# Antibody recognition of a DUF3263 protein

The target is a DUF3263 domain-containing protein from Mycobacteriales, and the binder is an antibody Fv.

Target sequence: MSSESSSHASSSAENRPMLERYDLALIEHFARWLPFGGPSAQTVFEEFGIPLETAYRRMLALTEPKVLKRVPSEHLKSLTAVAAYRVTLVRNVRRASSTRR

Starting antibody: VH: QVQLVQSGAEVKKPGASVKVSCKVSGYNIKGYILHWVRQAPGKGLEWMGGFVFRPGLAIYAQKFQGRVTMTEDTSTDTAYMELSSLRSEDTAVYYCATHSLSRPGSTALDPWGRGTLVTVSS VL: QSALTQPPSASGSPGQSVTISCTGTSSDVGRYNSVSWYQQHPGKAPKLMIYEVSKRPSGVPDRFSGSKSGNTASLTVSGLQAEDEADYYCSSKSDTDNPPVFGTGTKVTVL

In silico complex, binder last:
């Protein structure tokens, strides 16, 4: 990964709170799977090495309105689409945290 | 509730493009994905891609990547599917259909538009 | 993208039962409870008959039932009626590639 991708000028990309590359990839993964009802535990583990519940909790945080306003433009469309899925993210966090049935 | 009204039949020559519309009416379209599915005469159903209104995110089936473009006009709640470089094998009925994002385990498509016949002939 | 396998045809007399299979893999039918069944009459759009394996939308008669076992889903049409003559397609969520995975279709004939 490159540590020098941003500029120090008044560019809006340079001055935004940064999402990590990991977060941006997670956003794109969720967006890709939206037509299919969201990603599965298998695809999340294979791509990110984390449990499904962890991924849903992280996406829930990333869909907060303040984060939407700060995302790089090339990912804004994807995050905005995932944010429309936010009701489902809440439900999936609850479902994934259930250890029985 | 949600109703899908598609544009009329099209006749095209090979190499042309076609743009099919799907007007969405009913309750709030936020939280729905619009799917495009085609069916060649006498053949089965083939998924082409999915489209999330506002912000207008398209996810294309790999087979159609590079030839298909899905767009929206948010002022009229209309989705479009454009297929370029048409060939005779693209002759099909093109359907739009929806499912709700609020049901995360469901990929069921309901309702469907009536379909738009696109005929590609020399 | 692989299609879910269905028999090309099935038939029955009025009042009998017809069962249609939809065979996938452990990465689709065997993995998800997301199987849907669509009925399609000639010249018409598909109509959702079953979703989430066994659930019926409002307005679909209870003579349409769905189930699955392992990698195979089934649609049973009991009390067969003339209007049940149509093409039937299954679909399922899939992990491997492409969404949604559709079946090859079954033409049901009422004799």
């Amino acid at each position: 990964m490159s540590s020098e991708s941003s500029s120090h000028a008044s560019s809006s990309a340079e001055n935004r709170p940064m999402l990590e590359r990991y977060d941006l990839a997670l956003i794109e993964h969720f967006a890709r799977w939206l037509p299919f009802g969201g990603p599965s535990a298998q695809t999340v583990f294979e791509e990110f090495g984390i449990p499904l519940e962890t991924a849903y909790r992280r996406m829930l945080a990333l869909t907060e309105p303040k984060v939407l306003k700060r995302v790089p433009s090339e990912h804004l469309k994807s995050l905005t689409a995932v944010a429309a899925y936010r009701v489902t993210l809440v439900r999936n966090v609850r479902r994934a945290s259930s250890t029985r049935r | 509730q949600v109703q899908l009204v598609q544009s009329g039949a099209e006749v095209k020559k090979p190499g042309a493009s076609v743009k099919v519309s799907c007007k969405v009416s009913g309750y709030n379209i936020k939280g729905y994905i619009l799917h495009w599915v085609r069916q060649a005469p006498g053949k089965g159903l083939e998924w082409m891609g999915g489209f999330v209104f506002r912000p207008g995110l398209a996810i294309y089936a790999q087979k159609f990547q590079g030839r298909v473009t899905m767009t929206e006009d948010t002022s009229t709640d209309t989705a479009y599917m454009e297929l370029s470089s048409l060939r005779s094998e693209d002759t099909a009925v093109y359907y739009c259909a929806t499912h709700s994002l609020s049901r995360p385990g469901s990929t069921a498509l309901d309702p469907w538009g009536r379909g738009t016949l696109v005929t590609v002939s020399s | 993208q692989s299609a879910l396998t269905q028999p090309p045809s099935a038939s029955g007399s009025p009042g009998q039962s017809v069962t249609i299979s939809c065979t996938g893999t452990s990465s689709d039918v065997g993995r998800y409870n997301s199987v849907s069944w669509y009925q399609q009459h000639p010249g018409k759009a598909p109509k959702l008959m079953i979703y989430e394996v066994s659930k019926r939308p409002s307005g679909v008669p209870d003579r349409f039932s769905g189930s699955k076992s392992g990698n195979t889903a089934s649609l049973t049409v009991s009390g067969l009626q003339a209007e049940d003559e149509a093409d039937y397609y299954c679909s399922s969520k899939s992990d491997t590639d492409n969404p949604p995975v559709f079946g090859t279709g079954t033409k049901v004939t009422v004799l």

The site centres on a target loop containing P35, F36, G37 and G38. Around it lie helical residues, including A31 to L34, Q42 to E46, and a stretch from K77 to R95. Antibody residues are labelled heavy or light and numbered sequentially along each chain. All structures and outcomes here are computed, and none has been tested by experiment. Each design is compared with the baseline, the best design so far.

## 1. Heavy H35Y

With heavy H35Y, the antibody is expected to be a weaker binder, and the starting design remains the baseline. The CDR-H1 histidine rests against target P35. Tyrosine may be too large for this space, but the variant has no reliable pose to confirm that.

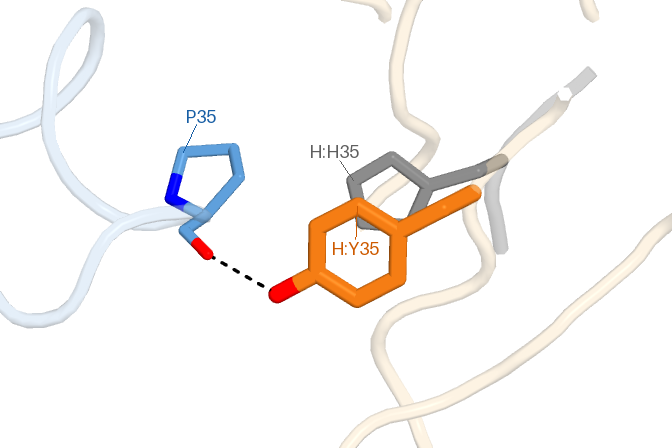
Heavy H35Y beside target P35, with the old side chain gray, the new one orange and the target blue. In every panel, a dashed line is a polar contact in that particular model; the text goes by what most predictions agree on, which may be fewer bonds.

## 2. Heavy P55S, light K93L and light N98P

Combining heavy P55S, light K93L and light N98P is expected to give a weaker binder. In the baseline, heavy P55 in CDR-H2 lies against target K77, T80 and A81. In CDR-L3, light K93 hydrogen-bonds to the backbone of target G38, while light N98 has no lasting contact. A leucine side chain cannot supply that bond, but the variant's placement is uncertain and no single mutation can be blamed.

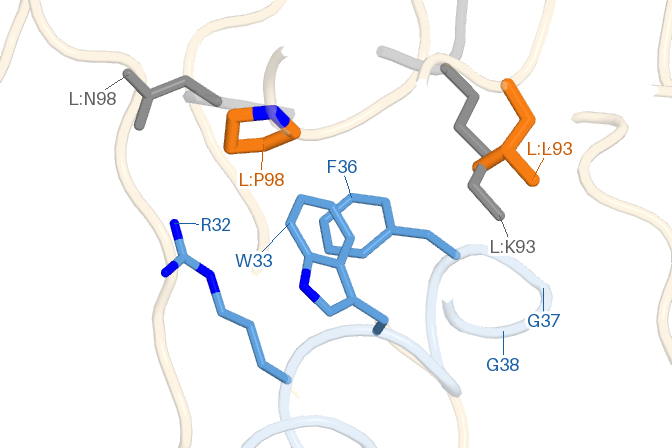
Light K93L and N98P near target R32, W33 and F36 to G38.

## 3. Light D97I

The light D97I design is expected to be a much weaker binder. This CDR-L3 aspartate hydrogen-bonds to target R32 through its own backbone, which isoleucine also has, so that contact alone does not explain the result. Replacing an acid with a branched hydrocarbon might alter the loop or remove attraction to the arginine, though no dependable pose emerges.

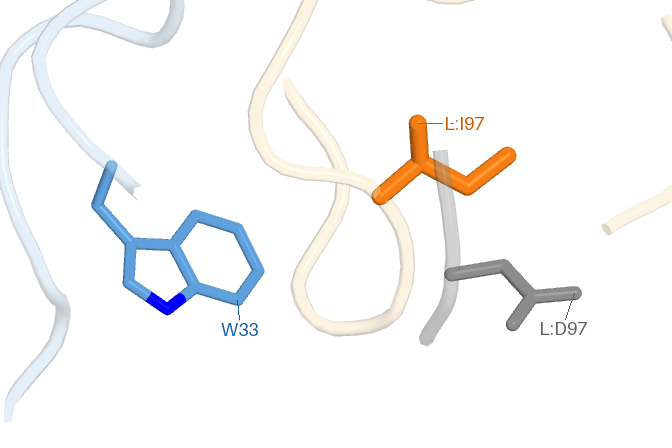
Overlay of light D97I near target W33.

## 4. Heavy I59Q

Heavy I59Q is expected to make a weaker binder. The CDR-H2 isoleucine fits against target A31, R32 and P35, whereas the glutamine's contacts cannot be assigned. Alanine, proline and the stem of arginine offer a largely nonpolar surface, which probably suits a hydrocarbon better than an amide.

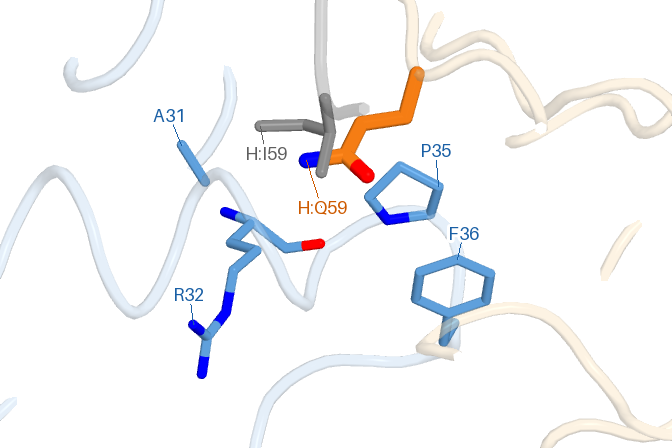
Heavy I59Q with target A31, R32, P35 and F36.

## 5. Heavy L57S, heavy L101F and light D95A

Heavy L57S, heavy L101F and light D95A together are expected to produce a far weaker binder. In the baseline, heavy L57 in CDR-H2 bridges target A31 and the helix bearing K77, S78 and A81. Heavy L101 in CDR-H3 meets target Y85, and light D95 only grazes target W33, S40 and T43. Serine may be too small to form the bridge, but the mutations are not separated and the new pose is unreliable.

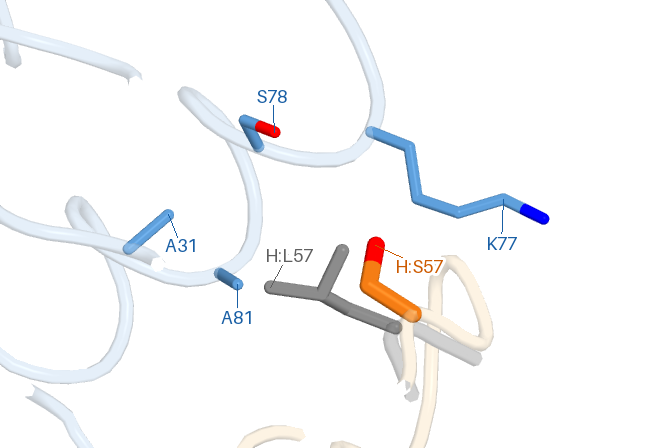
Overlay of heavy L57S among target A31, K77, S78 and A81.

## 6. Heavy L57Y

Alone, heavy L57Y is expected to yield a weaker binder. It puts a broad ring where leucine sits between target A31 and A81, and the complex is no longer placed with confidence. Read alongside the serine design, this suggests a space suited to a medium-sized nonpolar group.

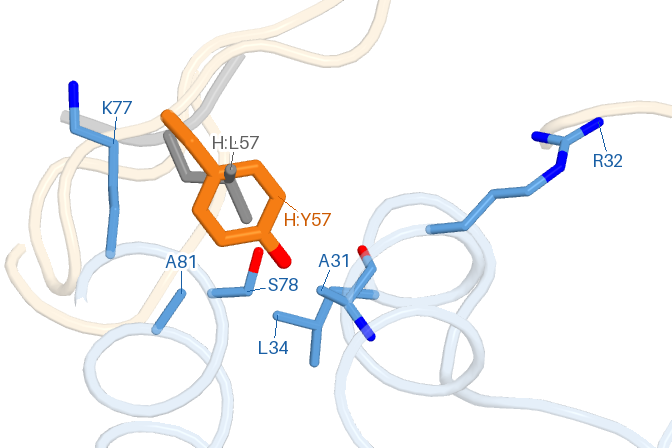
Overlay of heavy L57Y among target A31, R32, L34, K77, S78 and A81.

## 7. Heavy P55Y

An antibody carrying heavy P55Y is expected to be a much weaker binder. Proline lies close against target K77, T80 and A81 while restricting the CDR-H2 backbone. Tyrosine gives no trustworthy pose. Since it and the earlier serine both fare poorly, losing proline's shape may matter more than size alone.

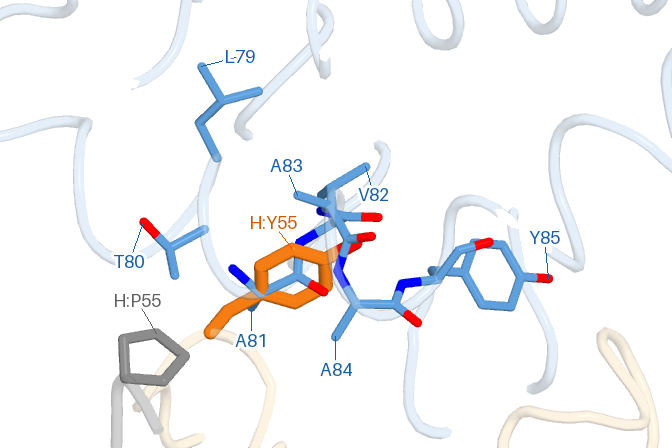
Overlay of heavy P55Y beside target L79 to Y85.

## 8. Heavy I29L, heavy V52I and light T96S

The design with heavy I29L, heavy V52I and light T96S is expected to be a stronger binder and becomes the baseline. In CDR-H2, heavy I52 keeps valine's contacts with target L34 and A81 and also reaches P35, although heavy I33 loses touch with target L34. Light S96 now brushes target W33, and heavy position 29 has no persistent contact either way. The extra carbon at heavy position 52 plausibly improves the fit, but the gain belongs to the combination.

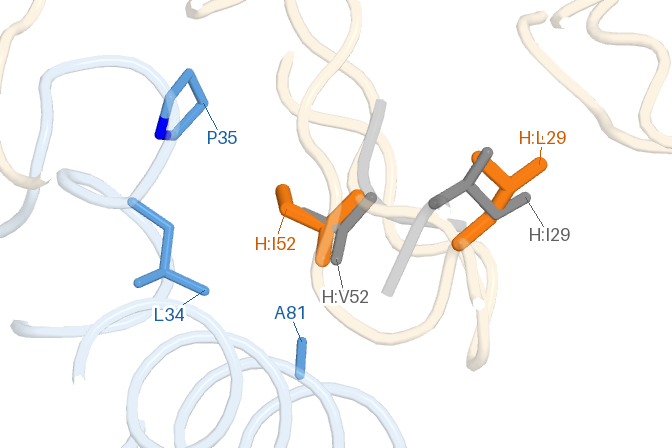
Overlay of heavy V52I and I29L with target L34, P35 and A81.

## 9. Heavy P55S, light K93L and light N98P

Applied to the new baseline, heavy P55S, light K93L and light N98P are expected to give a much weaker binder. They again remove the proline facing the target helix and the lysine bonded to target G38, and again leave the pose unresolved. The mutations of design 8 do not make this set tolerable.

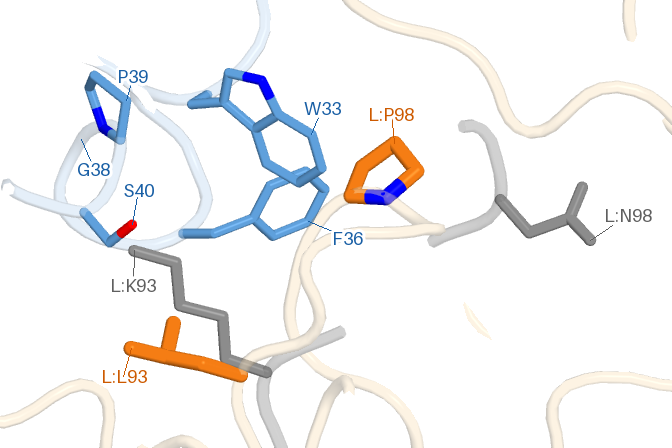
Overlay of light K93L and N98P near target W33, F36 and G38 to S40.

## 10. Heavy L57I

Heavy L57I is expected to make a far weaker binder, leaving design 8 as the baseline. Leucine here touches target A31, K77 and A81, while its isomer cannot be positioned reliably. Isoleucine is similarly nonpolar but branches closer to the backbone. Together with serine and tyrosine, it suggests that leucine's particular shape matters.

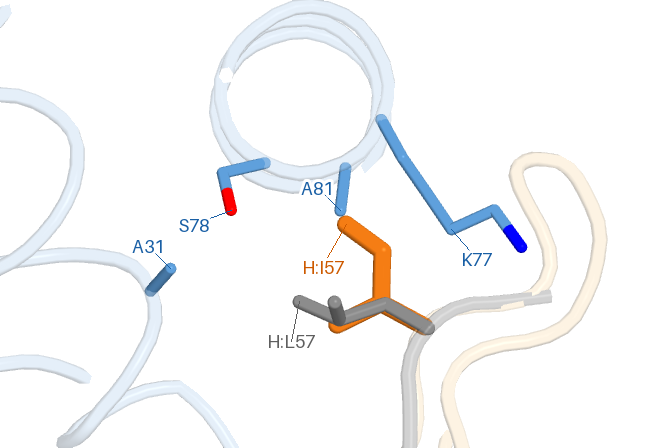
Overlay of heavy L57I among target A31, K77, S78 and A81.

## 11. Light P100V

With light P100V, the design is expected to be a stronger binder, and the mutation is carried forward. Both CDR-L3 residues contact target F36, but the antibody shifts. Heavy H35 gains contact with target F36, heavy L57 with target S78, and heavy I59 with target A31. Meanwhile, heavy I52 leaves target A81 and light K93 loses its bond to target G38. Releasing proline's constraint may let the whole interface settle more favourably.

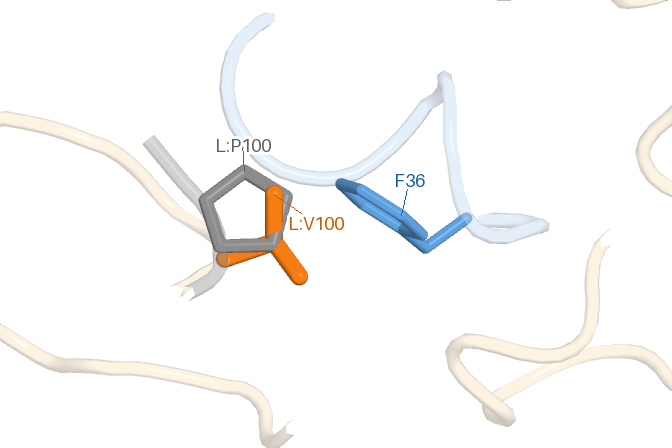
Overlay of light P100V beside target F36.

## 12. Heavy I33S

Heavy I33S is expected to yield a stronger binder and joins the baseline. The CDR-H1 isoleucine simply rests on target P35, whereas serine keeps that contact and hydrogen-bonds to its backbone. Heavy K30 also gains a bond to the backbone of target A84, and heavy L57 and I59 pick up target A31 and R32, respectively. A backbone bond between heavy G105 and target F36 disappears. A small hydroxyl probably suits this spot because it can satisfy the proline's carbonyl.

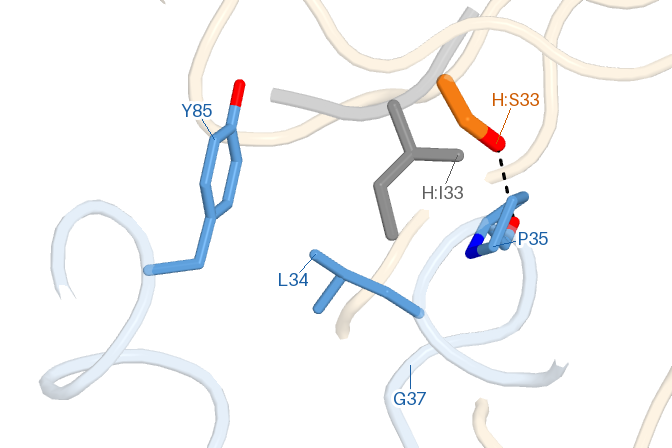
Heavy I33S with target L34, P35, G37 and Y85.

## 13. Heavy I52L, heavy R54L and light D95W

From heavy I52L, heavy R54L and light D95W, a weaker binder is expected. Heavy L52 retains contact with target L34, P35 and Y85. Two marginal contacts become backbone hydrogen bonds, from heavy L54 to target Y85 and from light W95 to target R32. However, heavy F53 loses its bond to target Y85, and heavy L57 leaves target A31. This mixed exchange does not clearly explain the decline.

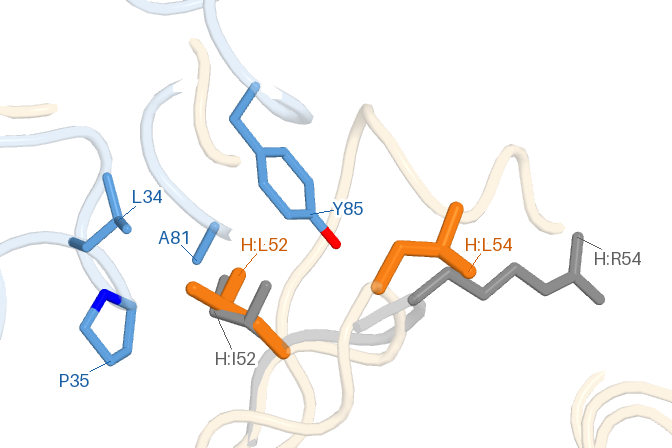
Heavy I52L and R54L with target L34, P35, A81 and Y85.

## 14. Heavy H99T, light N98P and light P99V

The design combining heavy H99T, light N98P and light P99V is expected to be a weaker binder. Heavy H99 in CDR-H3 lies against target F36, but threonine only skims target P35. Light P98 loses asparagine's backbone bond to target R32, although light D95 gains one, and light V99 preserves proline's contacts. Heavy H35 also loses its bond to target P35. A looser fit around the target loop may contribute, but no mutation is isolated.

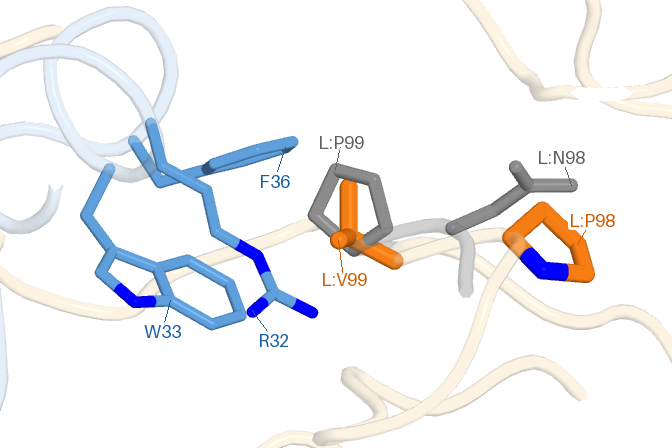
Light P99V and N98P with target R32, W33 and F36.

## 15. Heavy P55R

Heavy P55R is expected to make a much weaker binder and is not kept. Arginine trades proline's contacts with target T80 and A81 for contact with A84 and a hydrogen bond to T88. Heavy K30 loses its hold on target A84 and Y85, as does heavy L57 on target K77. As with serine and tyrosine, the likely cost is the loop shape that proline maintains, which a new bond apparently cannot repay.

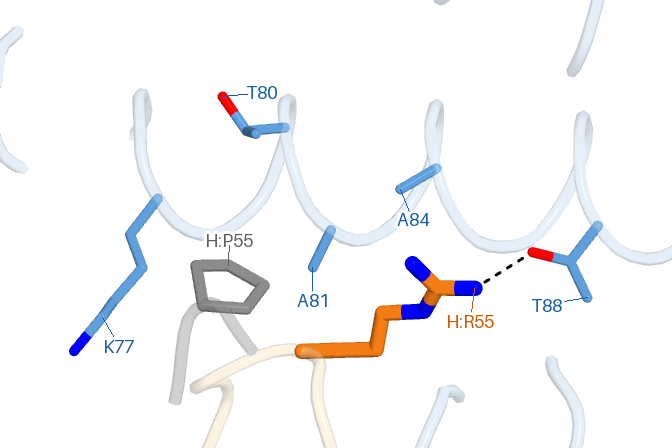
Heavy P55R with target K77, T80, A81, A84 and T88.

## The resulting antibody

Design 12 is the best overall and is expected to be a much stronger binder than the start. It carries heavy I29L, I33S and V52I with light T96S and P100V.

Final antibody: VH: QVQLVQSGAEVKKPGASVKVSCKVSGYNLKGYSLHWVRQAPGKGLEWMGGFIFRPGLAIYAQKFQGRVTMTEDTSTDTAYMELSSLRSEDTAVYYCATHSLSRPGSTALDPWGRGTLVTVSS VL: QSALTQPPSASGSPGQSVTISCTGTSSDVGRYNSVSWYQQHPGKAPKLMIYEVSKRPSGVPDRFSGSKSGNTASLTVSGLQAEDEADYYCSSKSDSDNPVVFGTGTKVTVL

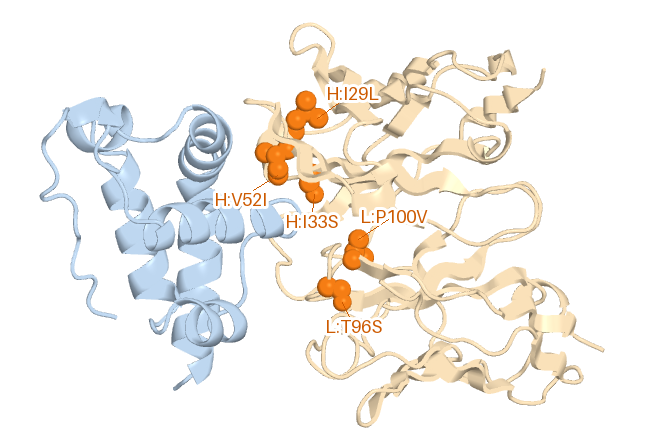
The final complex, with the target pale blue, the antibody pale orange and the mutated side chains as orange spheres.

## What the target wants

The predictions favour a close enclosure of target P35 and F36. Heavy I52, I59 and L101 and light P99 and V100 provide aliphatic surfaces, while heavy H35, W47 and H99 provide aromatic rings. A small hydrogen-bond donor suits heavy position 33. At the edges, the CDR-L3 backbone engages target R32, and light R31 forms a salt bridge with target E46.

Against the target helix around A81, the predictions favour proline at heavy position 55 and leucine at heavy position 57, where even isoleucine fares badly. They also disfavour tyrosine at heavy position 35, glutamine at heavy position 59 and isoleucine at light position 97. Added bulk or a new hydrogen bond appears to be a poor trade when it disturbs the neighbouring fit.